# Side-chain swaps in a minibinder against a *Caballeronia sordidicola* sensor protein

## The starting design

The starting design was a helical minibinder of 73 residues, modelled against a two-component hybrid sensor and regulator from *Caballeronia sordidicola*, possibly a single domain of that protein. All structures and binding effects described here are model predictions, and none should be taken as an experimental finding.

Target sequence: MRVLIVDDYKDGAEALAAYLSFKAMECRIALGGRQAIELATAWQPDVIIMDISMPGIDGFEATLALRRDLRAGNTVIIAFTALDEADVLGHLSHPTFDGYCQKGQPPDVLVALIWFFVRAG

Starting binder: SSRKKLADLLRFVTQNIMKLSEKEFKDKMSEAEDLLKAAKKEDPTMNEEISDAVSELMKFLRNLFEEVIKQQQ

Predicted complex (target, then binder):
């Protein structure tokens, strides 16, 4: 399984990639939305973990661009955020995520959601 | 499968959270709860960790919808 992690916090993204790799997932990291679109197009991940709290990139805009350019029905996109519900809503103009996972929980919660969506069907 | 129907339903709710009426949202989430119960009974890959994570996602969606209603008064 190929997982693209999109997060401008490099140390956090690398820690998550190490954990997911321990769970037998193949990971790549994009530090911004532009790089995320380039890597997603070239590598065609099964899952994109999108940090929507990034101040230097709008995760919502990146998700919208990915849905336009990819076979959006086949790529699972999970918002991975420290934002609370009100803040998420304040940034929504066109939600296109498959699901949400809040940061600060054990990473096993994210692993479980990845498997839930990817194994569906 | 109940798992696939649940995943499709939660994706639909996530992507349409701003457009659903209160009745539609409640009906969809009630359906999701029924599908979760069915998936846990029928699908051995729906272990406790996965079902708990799905329940957390459903809780997040309920809280998000409350914010939608609050702002749309």
């Amino acid at each position: 399984m190929r997982v693209l992690i999109v997060d401008d916090y490099k140390d956090g993204a690398e820690a998550l990639a190490a954990y997911l790799s321990f769970k037998a997932m193949e990971c790549r990291i994009a530090l911004g939305g532009r790089q995320a679109i380039e890597l997603a197009t070239a590598w065609q991940p099964d899952v994109i973990i999108m940090d929507i709290s990034m101040p230097g990139i709008d995760g919502f805009e990146a998700t919208l661009a990915l849905r336009r350019d990819l076979r959006a029905g086949n790529t699972v996109i999970i918002a991975f955020t420290a934002l609370d519900e009100a803040d998420v809503l304040g940034h929504l103009s066109h939600p296109t995520f498959d699901g949400y996972c809040q940061k600060g929980q054990p990473p096993d919660v994210l692993v479980a959601l990845i498997w839930f969506f990817v194994r569906a069907g | 499968s109940s798992r696939k129907k649940l995943a499709d339903l939660l994706r639909f709710v996530t992507q349409n959270i701003m457009k659903l009426s209160e009745k539609e949202f409640k009906d969809k989430m009630s359906e999701a709860e029924d599908l979760l119960k069915a998936a846990k009974k029928e699908d051995p890959t729906m272990n406790e960790e996965i079902s708990d994570a799905v329940s957390e996602l459903m809780k997040f969606l309920r809280n998000l919808f409350e914010e939608v209603i609050k702002q749309q008064q």

The binder lay on the target through its first and third helices. At one end, its Leu6, Ala7, Leu10, Met46, Ile50 and Val54 gathered around the target's Phe116. In the middle, binder Arg11 formed a salt bridge with target Asp98, Gln15 hydrogen-bonded to the backbone of target Thr96 and Phe97, and Leu57 rested against target Gly99, Tyr100, Leu113 and Phe117. The end of the third helix ran along target Glu85, Ala86, Val88 and Leu89.

Each candidate was made from, and compared with, the current lead, which at first was the starting design.

## Gln15→Arg and Ala53→Arg

This pair of swaps was predicted to weaken binding. Arg15 gained a salt bridge to target Asp98, but gave up the glutamine's backbone hydrogen bonds to Thr96 and Phe97. Both it and binder Arg11 also sat near the target's Arg67, so repulsion may have offset the gain. Arg53 extended the alanine's contact with target Leu113 to Val109 and Ala112, bringing a charge to a nonpolar patch.

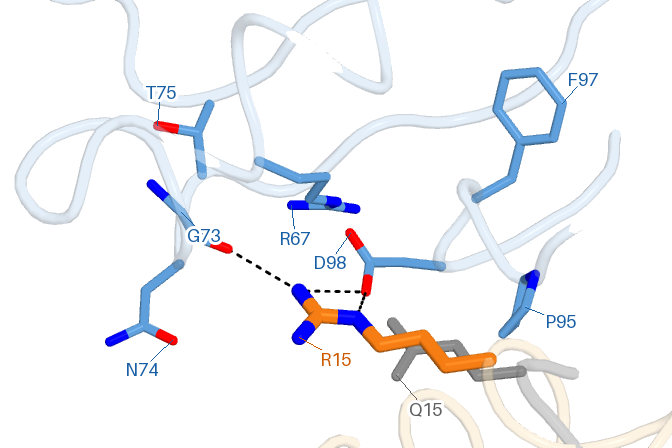
Gln15→Arg near target Arg67, Phe97 and Asp98, with the old side chain gray, the new one orange and target residues blue. The close-ups each come from a single predicted structure, whose polar contacts are dashed; the text goes by what most predictions agree on, which may be fewer bonds.

## Arg3→Tyr, Leu57→Phe and Leu64→Lys

By the score, this candidate was inferior. Tyr3 retained the arginine's contacts and added target Ala120. Phe57, however, lost target Tyr100 and Leu113, while Lys64 left Glu85 and Val88 and held only Leu89. Thinner packing along the third helix was a plausible cause.

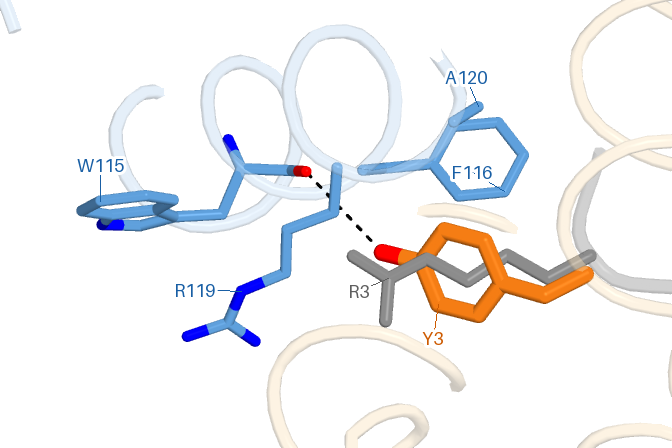
Arg3→Tyr beside target Trp115, Phe116, Arg119 and Ala120.

## Ala7→Thr and Ala53→Met

Enlarging these alanines was expected to hurt considerably. Both kept their partners, with Thr7 adding target Ala120 and Met53 adding Ala112, yet binder Gln15 lost its hydrogen bond to target Phe97. The larger side chains may have disturbed a close fit, although the contacts did not account for so large a decline.

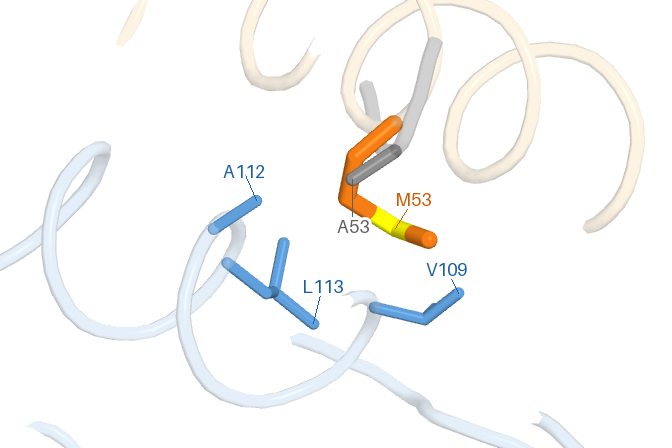
Ala53→Met against target Val109, Ala112 and Leu113.

## Met46→Ile and Leu64→Phe

These swaps were computed to be unfavorable. The loop methionine had reached target Phe116, whereas the shorter, branched isoleucine made no lasting contact. Phe64 kept the leucine's partners and added target Tyr100, but binder Leu61 lost that same ring, suggesting an exchange of packing with little gain.

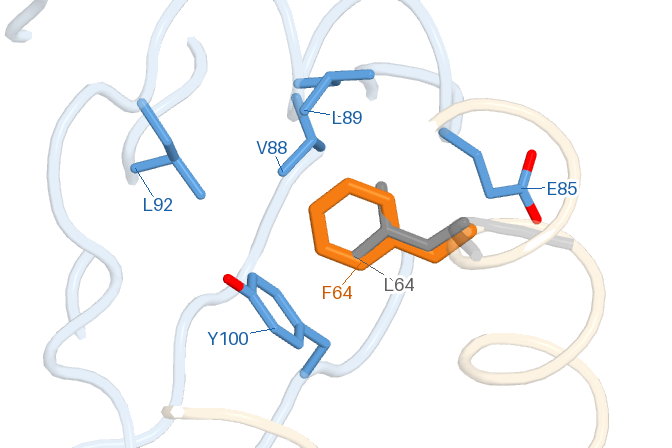
Leu64→Phe among target Glu85, Val88, Leu89 and Tyr100.

## Arg11→Tyr and Ile50→Phe

Here binding was predicted to weaken sharply. Tyr11 still touched target Asp98 but, being uncharged, could not form the salt bridge. Phe50 kept target Ala112 and traded Phe116 for Trp115. Either the lost charge pair or the looser enclosure of Phe116 could have been responsible.

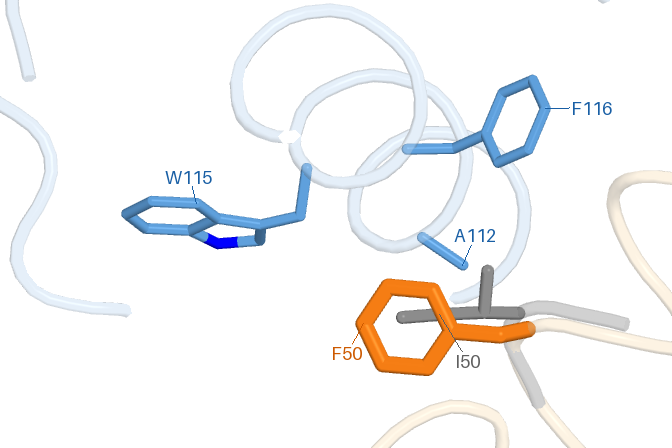
Ile50→Phe near target Ala112, Trp115 and Phe116.

## Arg11→His, Glu49→Ser and Leu57→Gln

The resulting candidate was far inferior by the score. His11 replaced the salt bridge to target Asp98 with a hydrogen bond, and position 49 remained peripheral. Gln57 bonded to the backbone of target Tyr100 but left Leu113 and Phe117. A polar amide was probably a poor substitute for leucine against those hydrophobic side chains.

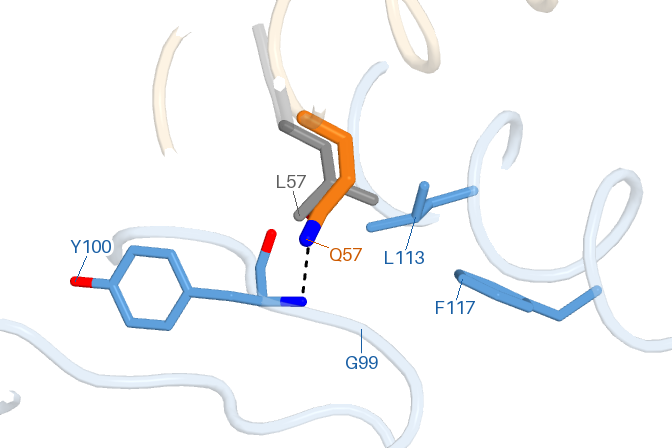
Leu57→Gln among target Gly99, Tyr100, Leu113 and Phe117.

## Leu6→Phe, Ile50→Phe and Asn63→Tyr

Introducing these aromatic residues was computed to be highly unfavorable. Leu6 and Ile50 had flanked target Phe116, and Asn63 had touched Glu85. The new complex could not be placed reliably, so crowding around Phe116 remained only a conjecture.

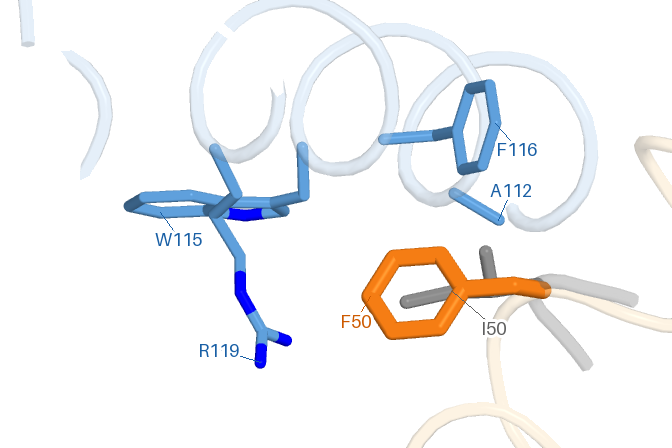
Ile50→Phe with target Ala112, Trp115, Phe116 and Arg119.

## Ile17→Met, Glu56→Asn and Leu57→Ile

Together, these swaps were expected to hurt badly. Positions 17 and 56 only grazed target Leu92 and Gln105, both before and after. Ile57 held target Leu113 and Phe117 but lost Gly99 and Tyr100. Since isoleucine branches close to the backbone, it may have had the wrong shape to span the site despite being hydrophobic.

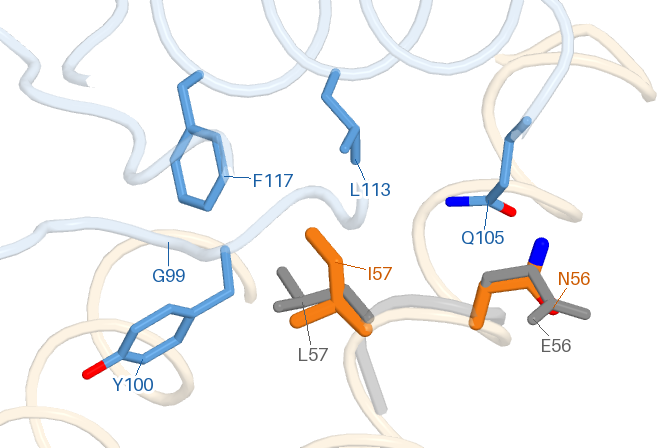
Leu57→Ile and Glu56→Asn near target Gly99, Tyr100, Gln105, Leu113 and Phe117.

## Ala53→Leu, Leu64→Tyr and Glu67→Ala

This combination was predicted to weaken binding, and the binder shifted on the target. Leu53 met target Val109 in place of Leu113, Tyr64 moved from Glu85 and Val88 toward Leu92 and Pro95, and Ala67 lost the glutamate's contacts with Glu85 and Ala86. The added bulk may have displaced the third helix.

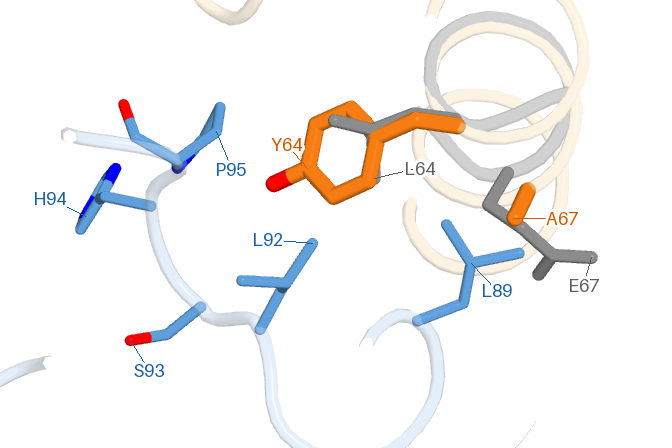
Leu64→Tyr and Glu67→Ala with target Leu89, Leu92 and Pro95, the old binder superimposed on the new pose.

## Arg3→Lys and Leu64→Ile

The score left this candidate about level with the current lead, which was retained. Lys3 lost the backbone hydrogen bond to target Trp115 but stayed against Phe116 and Arg119 and added Ala120. Ile64 exchanged target Val88 and Leu89 for Tyr100. Both swaps preserved the side chain's general character, which may explain the tolerance.

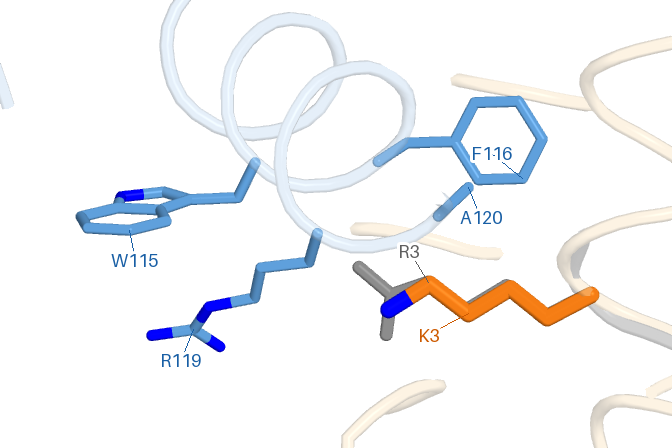
Arg3→Lys next to target Trp115, Phe116, Arg119 and Ala120.

## Arg3→Met, Phe60→His and Glu67→Val

These changes were computed to be roughly neutral and were not kept. Met3 still lay against target Phe116 and Arg119, again suggesting that the Trp115 hydrogen bond was dispensable. His60 stayed on target Tyr100 and Gln102, losing Glu85 but bonding to Gln105. Val67 traded target Glu85 for Leu89. Gains and losses apparently balanced.

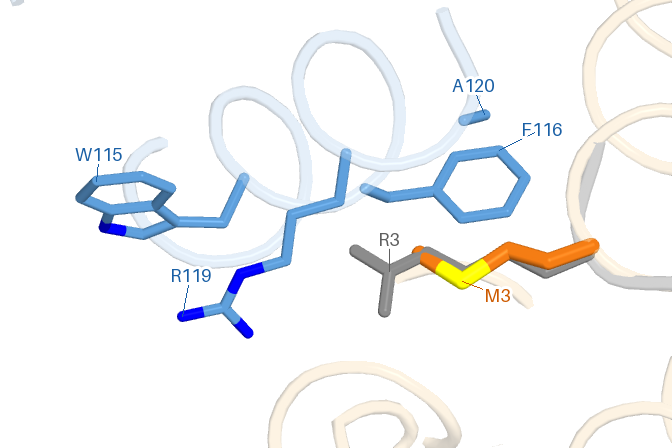
Arg3→Met alongside target Trp115, Phe116, Arg119 and Ala120.

## Arg3→Gln and Met18→Leu

This pair was predicted to strengthen binding, and the candidate became the current lead. Gln3 hydrogen-bonded to the backbone of target Phe116 instead of Trp115, stayed against Phe116 and no longer touched Arg119. Where the methionine had touched target Leu89, Leu18 nestled against Leu92, Ser93 and Pro95.

Removing a positive charge beside Arg119 may have contributed, but the uncharged tyrosine and methionine had brought no gain in their own combinations. The new hydrogen bond and the leucine's fit to the target loop were likelier explanations, though they could not be separated.

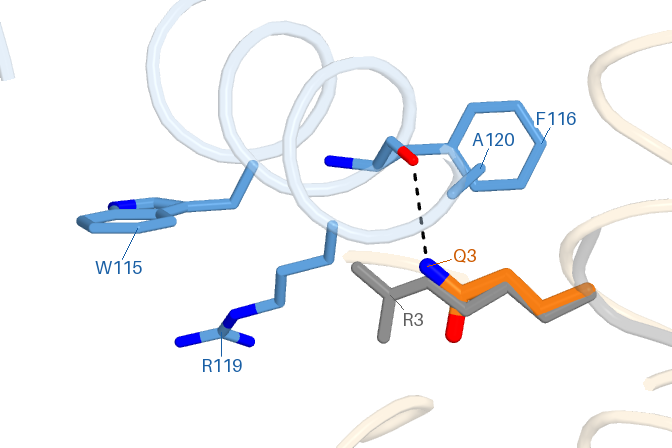
Arg3→Gln by target Trp115, Phe116, Arg119 and Ala120.

## Leu18→Phe, Leu64→Arg and Gln71→Pro

Against the new lead, these swaps were computed to be unfavorable. Phe18 retained only target Ser93. Arg64 abandoned target Glu85, Val88, Leu89 and Tyr100 for Leu92, forming no salt bridge with the nearby glutamate. Pro71, a residue that tends to disrupt helices, lost target Leu89. This end of the interface appeared to loosen generally.

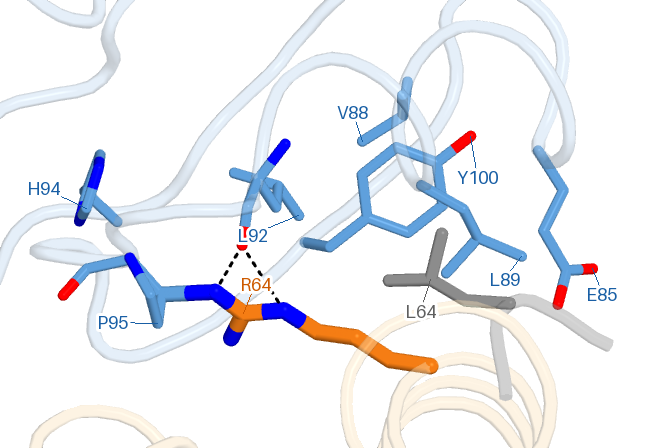
Leu64→Arg amid target Glu85, Val88, Leu89, Leu92 and Tyr100.

## Lys4→Tyr, Leu6→Trp and Val54→Trp

A large loss of binding was predicted for this candidate. Tyr4, at a previously marginal position, reached target Phe116 and hydrogen-bonded to Arg119. Both tryptophans kept contact with Phe116, and Trp54 added Leu113 and Phe117. However, binder Gln3 and Leu10 lost their packing against Phe116, and Ala7 lost Phe117. The large rings probably pushed aside neighbors that already fitted.

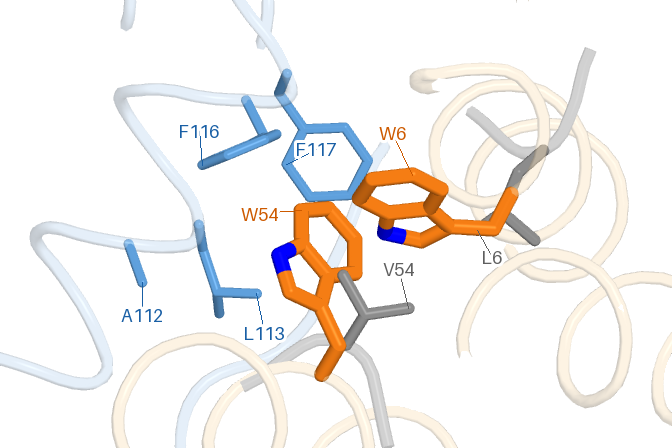
Val54→Trp and Leu6→Trp around target Leu113, Phe116 and Phe117.

## Thr45→Ala and Leu57→Phe

These swaps were expected neither to help nor to hurt appreciably, and the current lead stood. Ala45 only brushed target Arg119, which the threonine had touched more fully in the current lead. Phe57 this time kept all the leucine's partners: target Gly99, Tyr100, Leu113 and Phe117. The site could evidently accept a ring, so the earlier losses with Phe57 may have depended on the accompanying swaps.

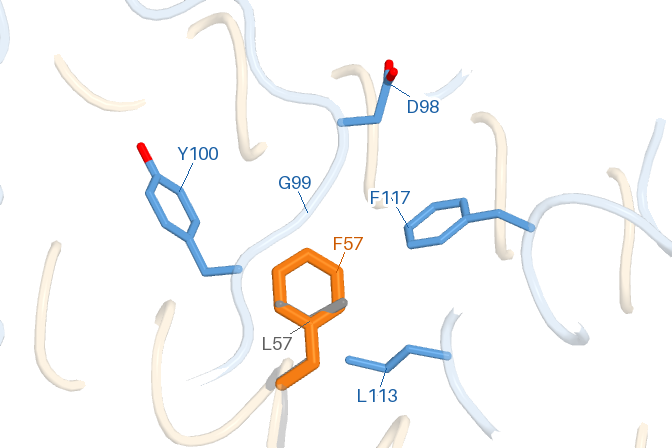
Leu57→Phe facing target Gly99, Tyr100, Leu113 and Phe117.

## Leu64→Phe and Glu67→Lys

This candidate proved inferior by the score. Lys67 kept the glutamate's contacts and formed a salt bridge with target Glu85, while Phe64 exchanged Tyr100 for Leu92. Binder Leu57 lost target Gly99 and Leu61 lost Tyr100, so the new charge pair may not have compensated for disturbed central packing.

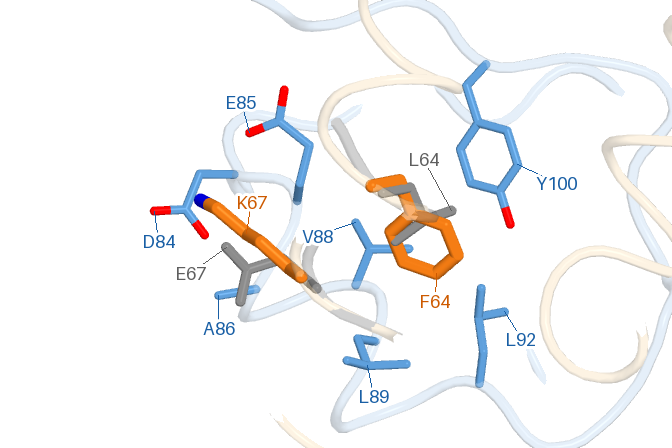
Leu64→Phe and Glu67→Lys near target Glu85, Ala86, Leu89, Leu92 and Tyr100.

## Glu56→Ile, Leu57→Phe and Gln71→Arg

This set was expected to help, and the candidate took over as the current lead. The glutamate had only skimmed target Gln105, whereas Ile56 made a hydrophobic contact with Val109. Phe57 again spanned target Gly99, Tyr100, Leu113 and Phe117, and Arg71 kept the glutamine's contact with Leu89. Because Phe57 had brought no gain alongside Ala45, the contact with Val109 was an attractive explanation, but no candidate isolated it.

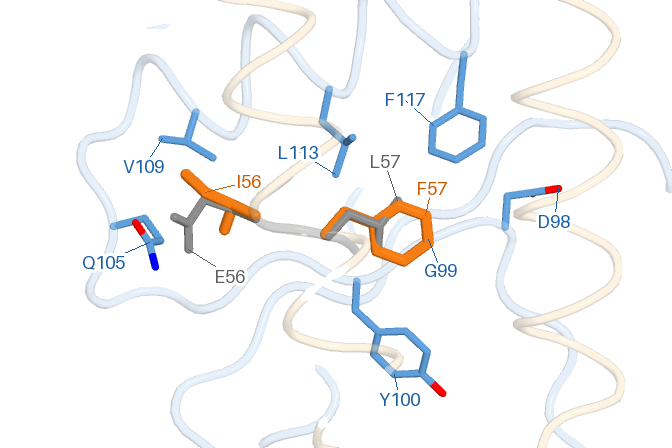
Leu57→Phe and Glu56→Ile against target Tyr100, Val109, Leu113 and Phe117.

## Glu49→Ile and Glu67→Lys

These swaps were predicted to weaken binding and were discarded. Ile49, like the glutamate before it, scarcely reached target Ala112. Lys67 lost target Glu85 and Ala86 and this time formed no salt bridge, while binder Leu64 lost Val88 and Leu89. Placing a positive charge near Glu85 was apparently not enough to secure a pairing.

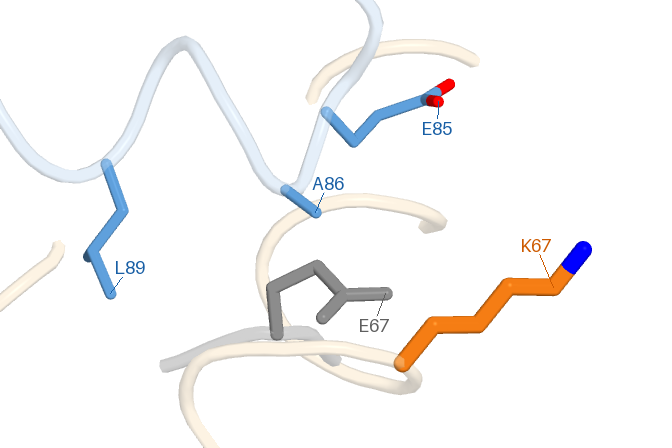
Glu67→Lys near target Glu85, Ala86 and Leu89.

## The final design

The best design overall carried Arg3→Gln, Met18→Leu, Glu56→Ile, Leu57→Phe and Gln71→Arg. It was superior to the starting design by the score, and its interface was predicted with confidence.

Final binder: SSQKKLADLLRFVTQNILKLSEKEFKDKMSEAEDLLKAAKKEDPTMNEEISDAVSIFMKFLRNLFEEVIKRQQ

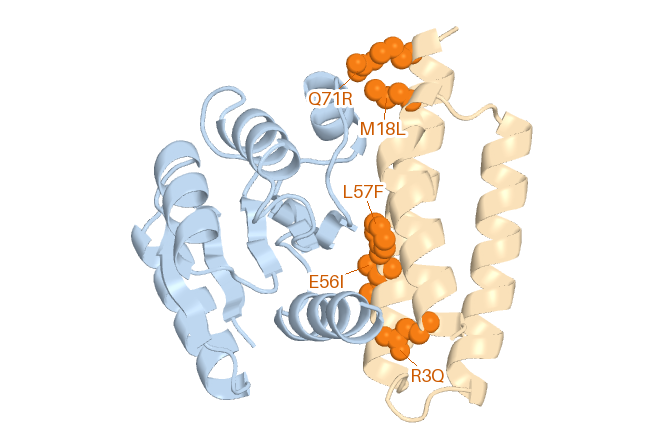
The whole final complex, with the target pale blue, the binder pale orange and the side chains that differ from the start as orange spheres.

## What the predictions favored against this target

Because swaps always came in groups, preferences at individual positions remained inferences. The predictions favored a close, mostly aliphatic enclosure of target Phe116 by binder Leu6, Ala7, Leu10, Met46, Ile50 and Val54. Every candidate with an aromatic residue at position 6, 50 or 54 fared much worse, and none that enlarged the nearby Ala53 held its ground.

In the center, they favored leucine or phenylalanine at binder position 57, spanning target Gly99, Tyr100, Leu113 and Phe117, over glutamine or isoleucine. The preferred polar anchors were Arg11, paired with target Asp98, and Gln15, bonded to the backbone of Thr96 and Phe97. Binder position 64 was best served by leucine or isoleucine, as candidates with aromatic or positively charged residues there all declined. Lysine at position 67 was likewise disfavored in both its combinations.

The predicted gains accompanied modestly sized side chains at the margins: Gln3 bonding to the backbone of target Phe116, Leu18 against the loop from Leu92 to Pro95, and Ile56 against Val109. Overall, the predictions favored extending the interface in this way and avoiding bulk or charge that gained a contact at the expense of existing packing.